Researcher: The target is a TIGR02391 family protein.

Target sequence: MLPKALLHPVIVEKALVSFTRGEYDTAVFQAFKQVEIAVREAGGYSDKDFGMPLARKAFDPKKGPLSDMDIPEGEREGLQSLVAGALGSYKNPHSHRSVTIEDPTDAVEMIMLASHILRIVDSRLSKDVGTSPASTI

Starting minibinder: NEFDEEKFKEWLKKNNPDIYEKVMRLADILVEAVREDLGGDFSDDDARRLRRRFIRIILYFVWVSLNQ

This is the structural model for those sequences.
């Protein structure tokens, strides 16, 4: 069973219906599509930015707007690689699919990973959204 | 098609240990999130099985990134 309480609200909104209908590859695709949208928006990119290049620049260890410079560079590189691989692996269900998800447990785990990435993106928005205290002077 | 989990895991541990450690730490974080949600219905055997599955998925995504 999909643990709804653990899931990011966007995942519940966009992927849960497909999952409950047994459309597991659609549910996984929608989950990672929402990751892509969130990364694009949080990084200040446009609709022409997508896929692996989007993730690589958004999480670039040295200058990515979503990278956390307070953590070690190797960990930042790992996160960049994870998100890039995720966005590069899943395609629109209307294309000829190279991956079919038959086991609902596999779908749950992939959706949970997408949800976790969305929470990371949210945490970087909080860090970037801060209003400068000095602006009142 | 060409992904071999055990070969790639050992290659990554040798050639990029910082990324390898991130993979393992992330899998542990995800398992503990599930344990906190499920409580007493989540056994140590469940945790080990889920950890292996998260590691496989995370390794696959890292592998895709490095082979593109």
């Amino acid at each position: 069973m999909l643990p709804k309480a653990l899931l990011h609200p966007v995942i519940v909104e966009k992927a849960l219906v497909s999952f409950t209908r047994g459309e597991y590859d659609t549910a996984v695709f929608q989950a990672f599509k929402q990751v892509e949208i969130a990364v694009r928006e949080a990084g200040g990119y446009s609709d022409k930015d997508f896929g692996m290049p989007l993730a690589r620049k958004a999480f670039d260890p040295k200058k990515g707007p979503l990278s956390d410079m307070d953590i070690p560079e190797g960990e930042r590189e790992g996160l960049q690689s994870l998100v890039a691989g995720a966005l590069g692996s899943y395609k629109n269900p209307h294309s000829h699919r190279s991956v079919t998800i038959e086991d609902p447990t596999d779908a749950v785990e992939m959706i949970m990973l997408a949800s976790h990435i969305l929470r990371i993106v949210d945490s970087r928005l909080s860090k970037d959204v801060g209003t400068s205290p000095a602006s009142t002077i | 098609n060409e992904f071999d989990e055990e070969k790639f895991k050992e290659w990554l541990k040798k050639n990029n240990p910082d990324i390898y450690e991130k993979v393992m730490r992330l899998a542990d974080i995800l398992v503990e999130a599930v344990r906190e949600d499920l409580g007493g219905d989540f056994s140590d055997d469940d945790a080990r099985r889920l950890r292996r599955r998260f590691i496989r998925i995370i390794l696959y995504f890292v592998w895709v990134s490095l082979n593109q």

Modeller: Every structure and binding outcome here is a computer prediction, with nothing measured.

Researcher: The first step changes the binder's aspartate 18 to glutamate, lysine 22 to arginine, aspartate 37 to glycine and phenylalanine 61 to isoleucine. Would one anticipate weaker binding?

Modeller: Yes, weaker binding is anticipated, so the starting design stays. Neither version is placed reliably on the target, so contacts cannot explain it.

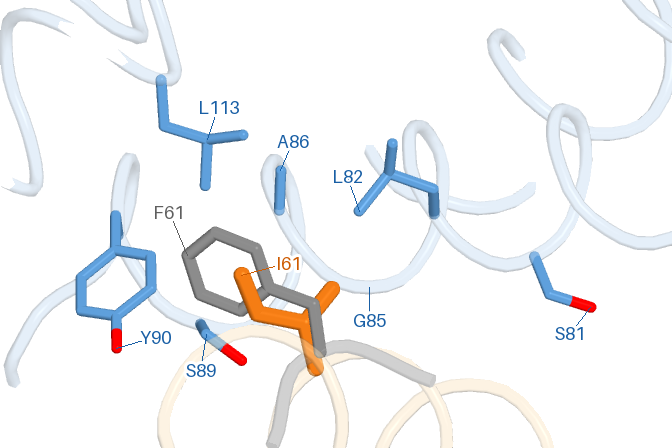
Phenylalanine 61 to isoleucine near target Leu82, Gly85 and Leu113, with the old side chain gray, the new orange and target residues blue. Throughout, dashed lines are the polar contacts of just the one model drawn; only those that persist from model to model count as bonds in the text.

Researcher: Is phenylalanine 61 to lysine expected to enhance or reduce affinity?

Modeller: It is expected to reduce it. A charge replaces a hydrophobic ring in helix 3, but without a dependable pose the cause stays open.

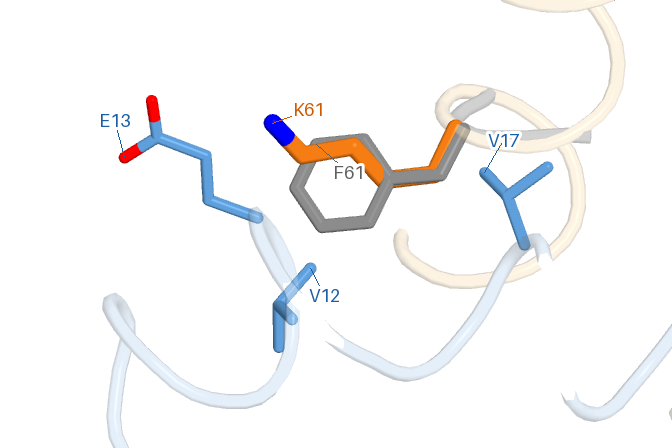
Phenylalanine 61 to lysine, with the old binder overlaid on the new pose near target Val12, Glu13 and Val17.

Researcher: What does phenylalanine 54 to aspartate do to binding?

Modeller: It weakens predicted binding. Another helix 3 ring gives way to a charge, again with no trustworthy contacts to compare.

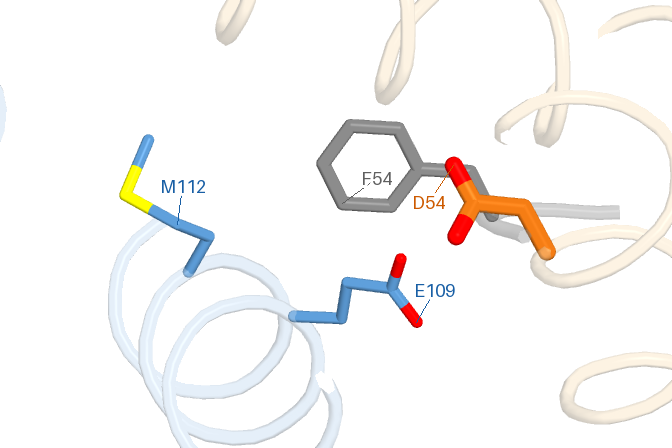
Phenylalanine 54 to aspartate beside target Glu109 and Met112.

Researcher: Would one anticipate weaker binding with glutamate 21 to arginine?

Modeller: No, one would anticipate far better binding, and this becomes the best design so far. The binder now has a well-defined pose, although its Arg21, in helix 2, makes no consistent target contact. The charge reversal may suit an acidic target surface, but that is an inference.

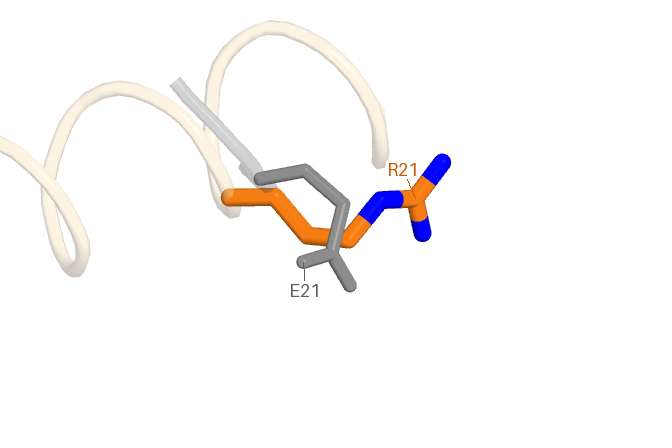
Glutamate 21 to arginine, with no target residue near enough to draw.

Researcher: Should tyrosine 60 to valine enhance or reduce affinity?

Modeller: It is expected to reduce it greatly. Binder Tyr60 rests against target Val99, and with valine the pose becomes uncertain. A short, branched side chain probably cannot cover the same surface.

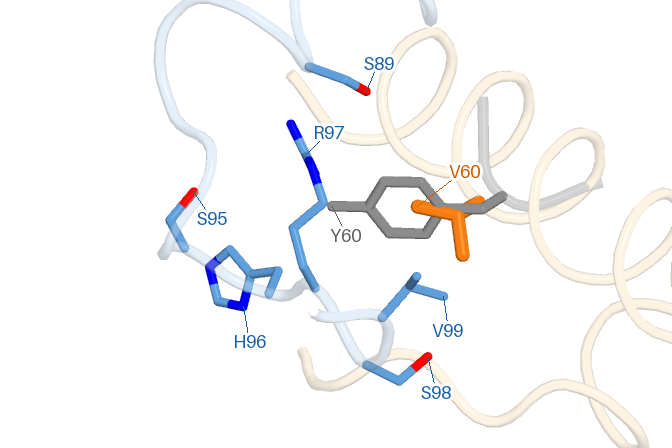
Tyrosine 60 to valine near target Arg97, Ser98 and Val99.

Researcher: How does phenylalanine 54 to valine affect binding?

Modeller: It sharply weakens modelled binding. Binder Phe54 lies against target Glu109 and Met112, whereas the variant has no settled placement. Since aspartate also fares worse, this site seems to favor a large hydrophobic group.

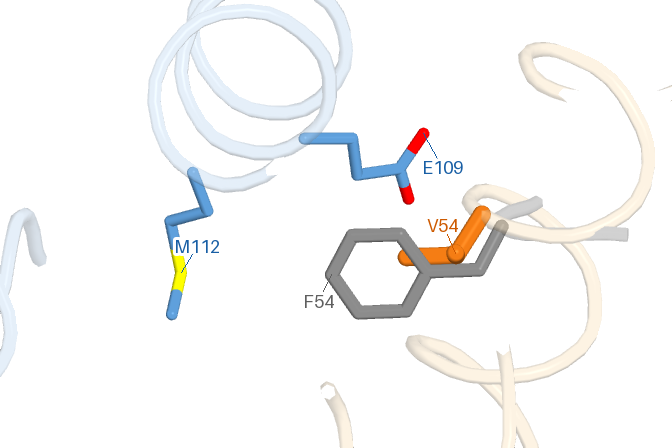
Phenylalanine 54 to valine beside target Glu109 and Met112.

Researcher: Take isoleucine 19 to leucine, arginine 21 to glutamate, valine 34 to isoleucine and serine 65 to alanine. Would that bind less well?

Modeller: Yes, far weaker binding is anticipated, with no reliable pose. Beforehand, binder Ile19 meets target Glu77 and Gly78, Val34 meets target Met112, and Ser65 meets target Arg56 and Ser81. Undoing the helpful Arg21 is a plausible cause, though this step does not isolate it.

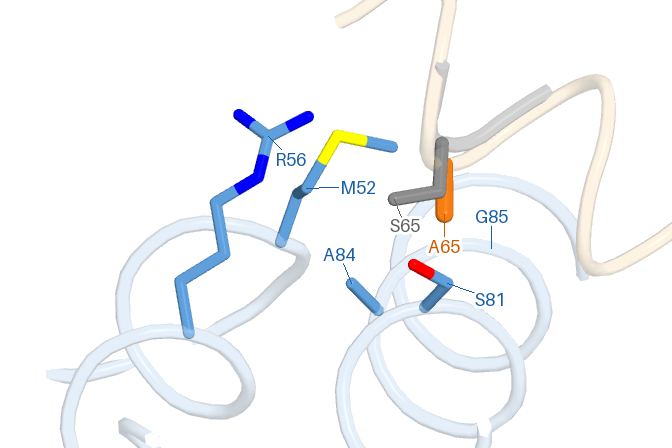
Serine 65 to alanine, overlaid on the earlier pose near target Arg56, Ser81 and Ala84.

Researcher: Are phenylalanine 3 to tyrosine, arginine 53 to lysine, arginine 56 to valine and phenylalanine 61 to histidine together enhancing or reducing?

Modeller: They are expected to reduce affinity greatly, leaving the pose unresolved. Binder Phe61 had occupied a largely nonpolar patch including target Phe32, Leu82 and Leu113, which may suit polar histidine poorly. Binder Arg53 had hydrogen-bonded to target Thr105 and formed salt bridges with Asp106 and Glu109. No single substitution can take the blame.

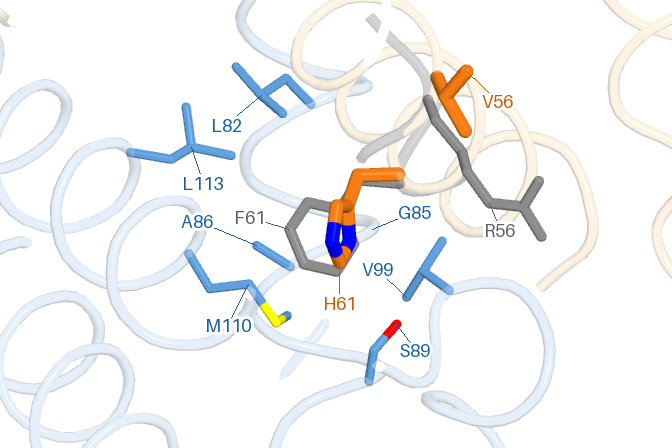
Phenylalanine 61 to histidine and arginine 56 to valine, overlaid on the earlier pose near target Leu82, Val99 and Leu113.

Researcher: What does arginine 56 to valine do alone?

Modeller: It greatly weakens predicted binding and unsettles the pose. Binder Arg56 has no persistent target contact, so contacts do not explain this. Valine's low helix propensity might disturb helix 3.

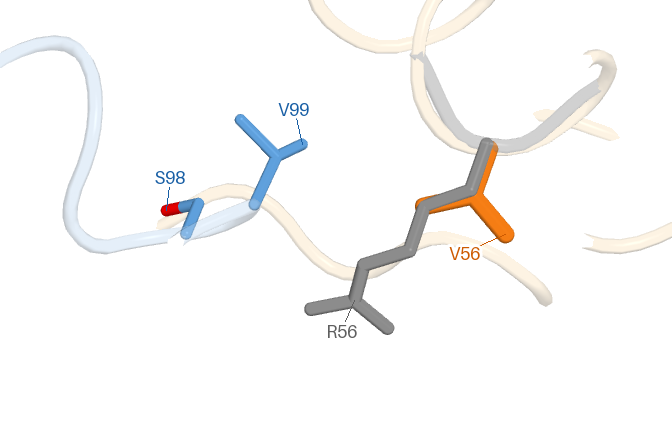
Arginine 56 to valine, overlaid on the earlier pose near target Ser98 and Val99.

Researcher: Would one anticipate weaker binding from aspartate 18 to glycine?

Modeller: No, far better binding is anticipated, and Gly18 joins Arg21 in the best design so far. Binder Asp18 pressed against target Gly74, while glycine only grazes Gly74 and Glu75. Elsewhere, binder Ile58 gains packing against target Leu82, and Ser65 against target Ala84. Removing bulk and negative charge near Glu75 may let the helices seat better.

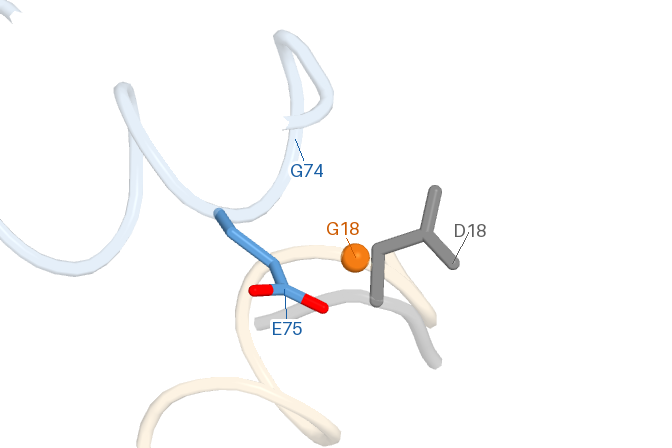
Aspartate 18 to glycine beside target Gly74 and Glu75.

Researcher: Is alanine 33 to valine expected to raise or lower affinity?

Modeller: It is expected to do neither, so alanine stays. Valine keeps the contact with target Leu6 and reaches Met112, while binder Leu30 and Asp37 pick up target Leu113 and Pro3, respectively. Extra contacts need not improve a design.

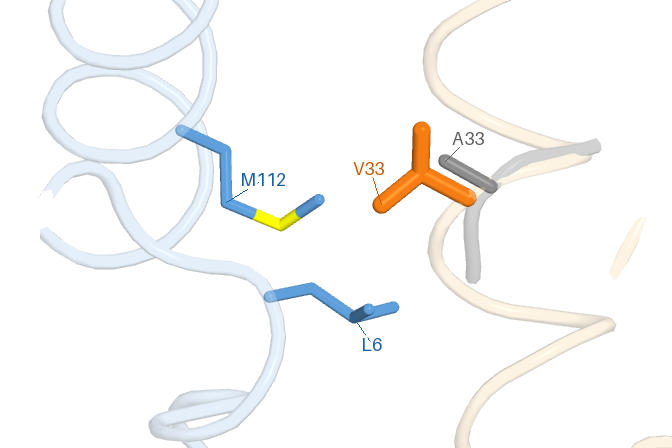
Alanine 33 to valine beside target Leu6 and Met112.

Researcher: What happens with asparagine 16 to lysine, arginine 56 to tyrosine, serine 65 to alanine and glutamine 68 to asparagine?

Modeller: Predicted binding strengthens, and all four are carried forward. In a binder loop, Lys16 turns a hydrogen bond with target Glu77 into a salt bridge. Binder Tyr56 lies against target Ser98 and Val99, which arginine only brushed, and hydrogen-bonds to the Ser98 backbone. Binder Ala65 and Asn68 preserve their predecessors' contacts, while Ile57 loses target Glu109. Lys16 and Tyr56 look the likeliest contributors, but neither is isolated.

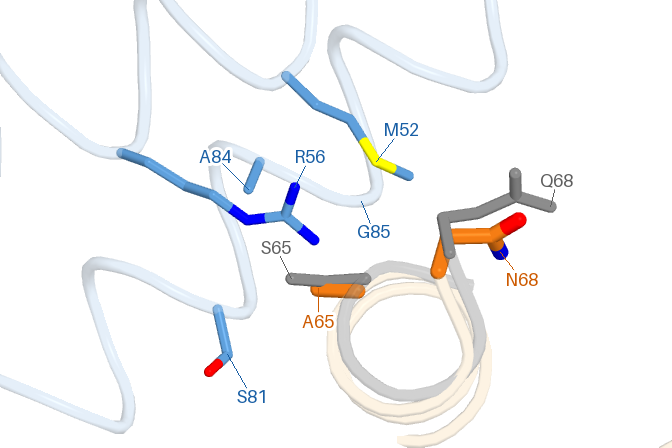
Serine 65 to alanine and glutamine 68 to asparagine near target Met52, Arg56, Ser81 and Ala84.

Researcher: Would the phenylalanine 3 to tyrosine variant bind less well than the best design so far?

Modeller: No, comparable binding is anticipated, and phenylalanine stays. This binder loop residue only skims target Ser98, and tyrosine makes no lasting contact, so little seems at stake.

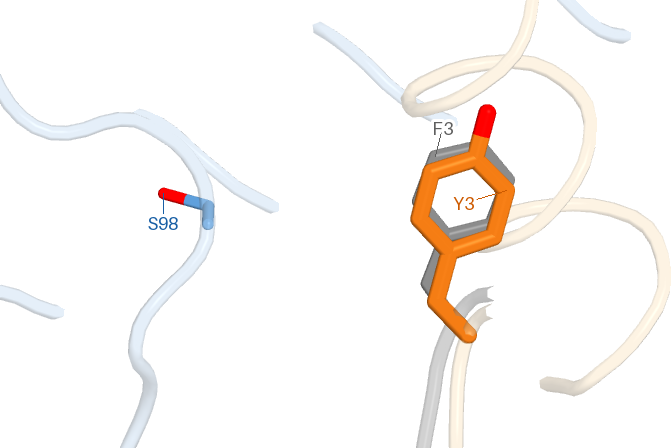
Phenylalanine 3 to tyrosine near target Ser98.

Researcher: Should aspartate 37 to threonine, tyrosine 56 to glutamate, tyrosine 60 to histidine and phenylalanine 61 to glutamate enhance or reduce affinity?

Modeller: A large reduction is expected, with no dependable pose. Binder Asp37 had touched target Leu6, both tyrosines had covered target Ser98 and Val99, and Phe61 had sat among target Leu82, Met110 and Leu113. Burying glutamate there is probably costly, although the other substitutions may contribute.

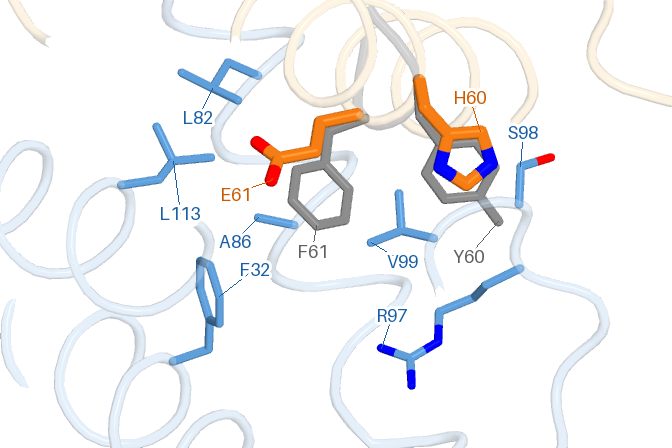
Phenylalanine 61 to glutamate and tyrosine 60 to histidine, overlaid on the earlier pose near target Leu82, Val99 and Leu113.

Researcher: What does lysine 22 to arginine do to binding?

Modeller: Nothing notable; predicted binding holds steady and lysine stays. Either long, positive side chain lies along target Glu75 and Gly78. Added packing of binder Arg21 against target Glu75, and Ile57 against target Glu109, brings no evident benefit.

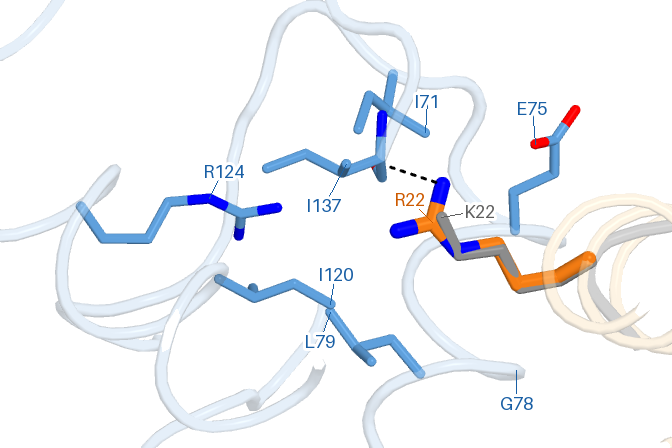
Lysine 22 to arginine near target Glu75, Gly78 and Leu79.

Researcher: Would one anticipate weaker binding with phenylalanine 3 to serine, glycine 18 to serine, leucine 50 to lysine and phenylalanine 54 to lysine?

Modeller: Yes, far weaker binding is anticipated, and the placement becomes unreliable. Binder Leu50 and Phe54 had both leaned on target Glu109, with Phe54 also against Met112. Lysines might seem suited to a glutamate, but the result fits the earlier losses on replacing Phe54. Giving up Gly18 may also matter.

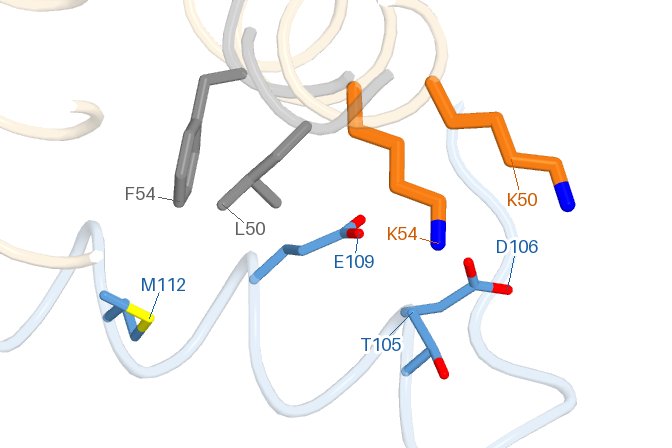
Phenylalanine 54 to lysine and leucine 50 to lysine, overlaid on the earlier pose near target Asp106, Glu109 and Met112.

Researcher: Is arginine 53 to histidine expected to be affinity-enhancing or affinity-reducing?

Modeller: It is expected to be neither, so arginine stays. Salt bridges with target Asp106 and Glu109 give way to a hydrogen bond with Glu109. Packing there persists and binder Ile57 joins in, so those bridges appear replaceable.

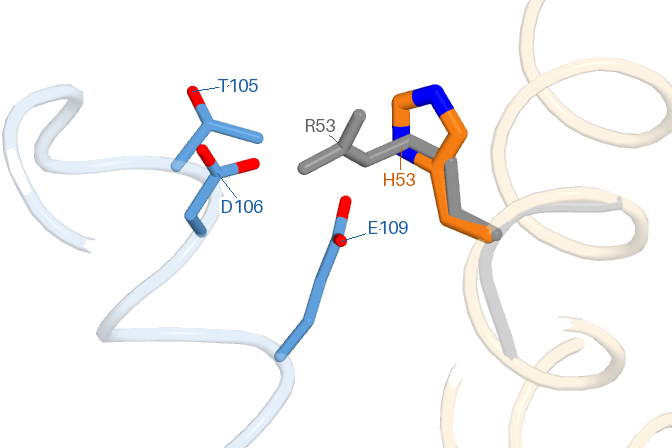
Arginine 53 to histidine near target Thr105, Asp106 and Glu109.

Researcher: What do lysine 22 to histidine, valine 34 to methionine, tyrosine 56 to serine and valine 64 to glutamine do?

Modeller: Modelled binding holds steady, and none is kept. Binder Ser56 loses tyrosine's contacts, Gln64 sits more loosely against target Met52 and Gly85, and Met34 still meets target Met112. Meanwhile, binder His22 adds target Leu79 and Ile137, and nearby helix 2 residues reach target His116 and Ile137. Gains and losses may cancel.

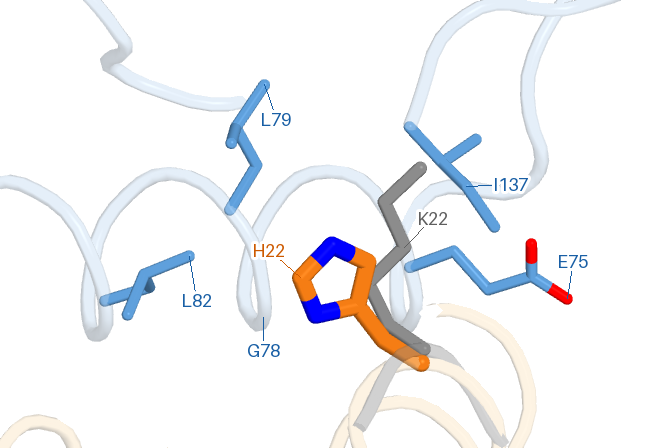
Lysine 22 to histidine near target Glu75, Gly78, Leu79 and Ile137.

Researcher: Would one anticipate weaker binding from asparagine 68 to phenylalanine?

Modeller: No, comparable binding is anticipated, and asparagine stays. At the binder's C-terminus, Asn68 rests on target Met52, while the larger ring only brushes target Met52 and Arg56, apparently finding no pocket.

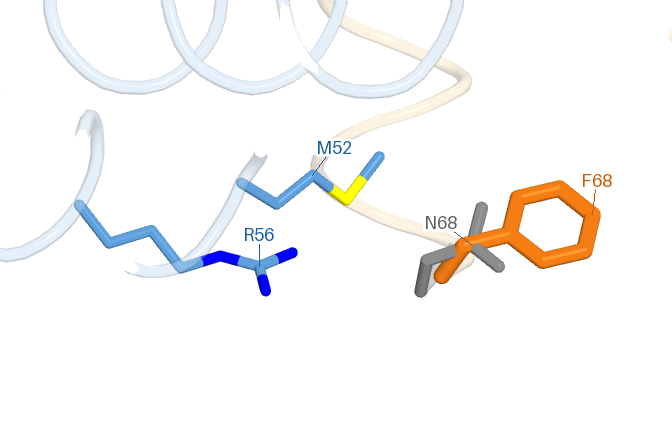
Asparagine 68 to phenylalanine near target Met52 and Arg56.

Researcher: Which design is best overall?

Modeller: The one from step 12, carrying Lys16, Gly18, Arg21, Tyr56, Ala65 and Asn68. It is predicted to bind far better than the start, with a confidently modelled interface.

Its sequence: NEFDEEKFKEWLKKNKPGIYRKVMRLADILVEAVREDLGGDFSDDDARRLRRRFIYIILYFVWVALNN

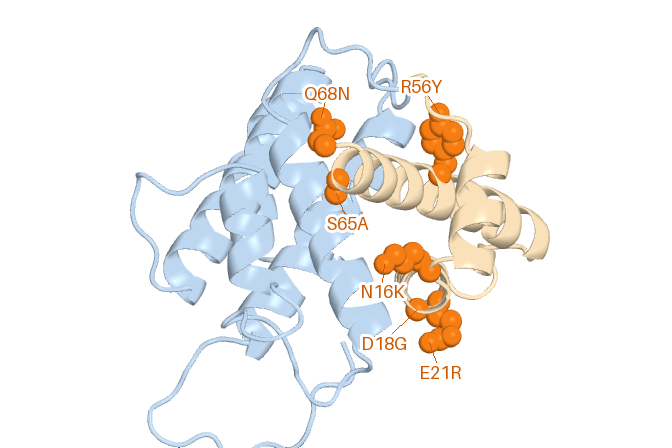
The whole final complex, with the target pale blue, the binder pale orange and side chains that differ from the start as orange spheres.

Researcher: What does this target want from a binder?

Modeller: The predictions favor a hydrophobic, aromatic face on helix 3. Binder Phe61 occupies the patch around target Leu82, Gly85, Met110 and Leu113, supported by binder Ile57, Ile58 and Val62. Phe54 covers target Glu109 and Met112, while Tyr60 and Tyr56 cover target Ser98 and Val99.

Around the start of helix 2, they favor positive charge and a tiny residue at 18. In the final model, binder Lys16 forms a salt bridge with target Glu77, as binder Arg21 and Arg25 do with target Glu75. Both large gains come from replacing an acidic binder residue here. Binder positions 3, 22, 33, 53 and 68 tolerate the single substitutions tried.

The predictions argue against acidic residues at binder positions 18 and 21, valine at 54, 56 or 60, and charged replacements for Phe54 or Phe61.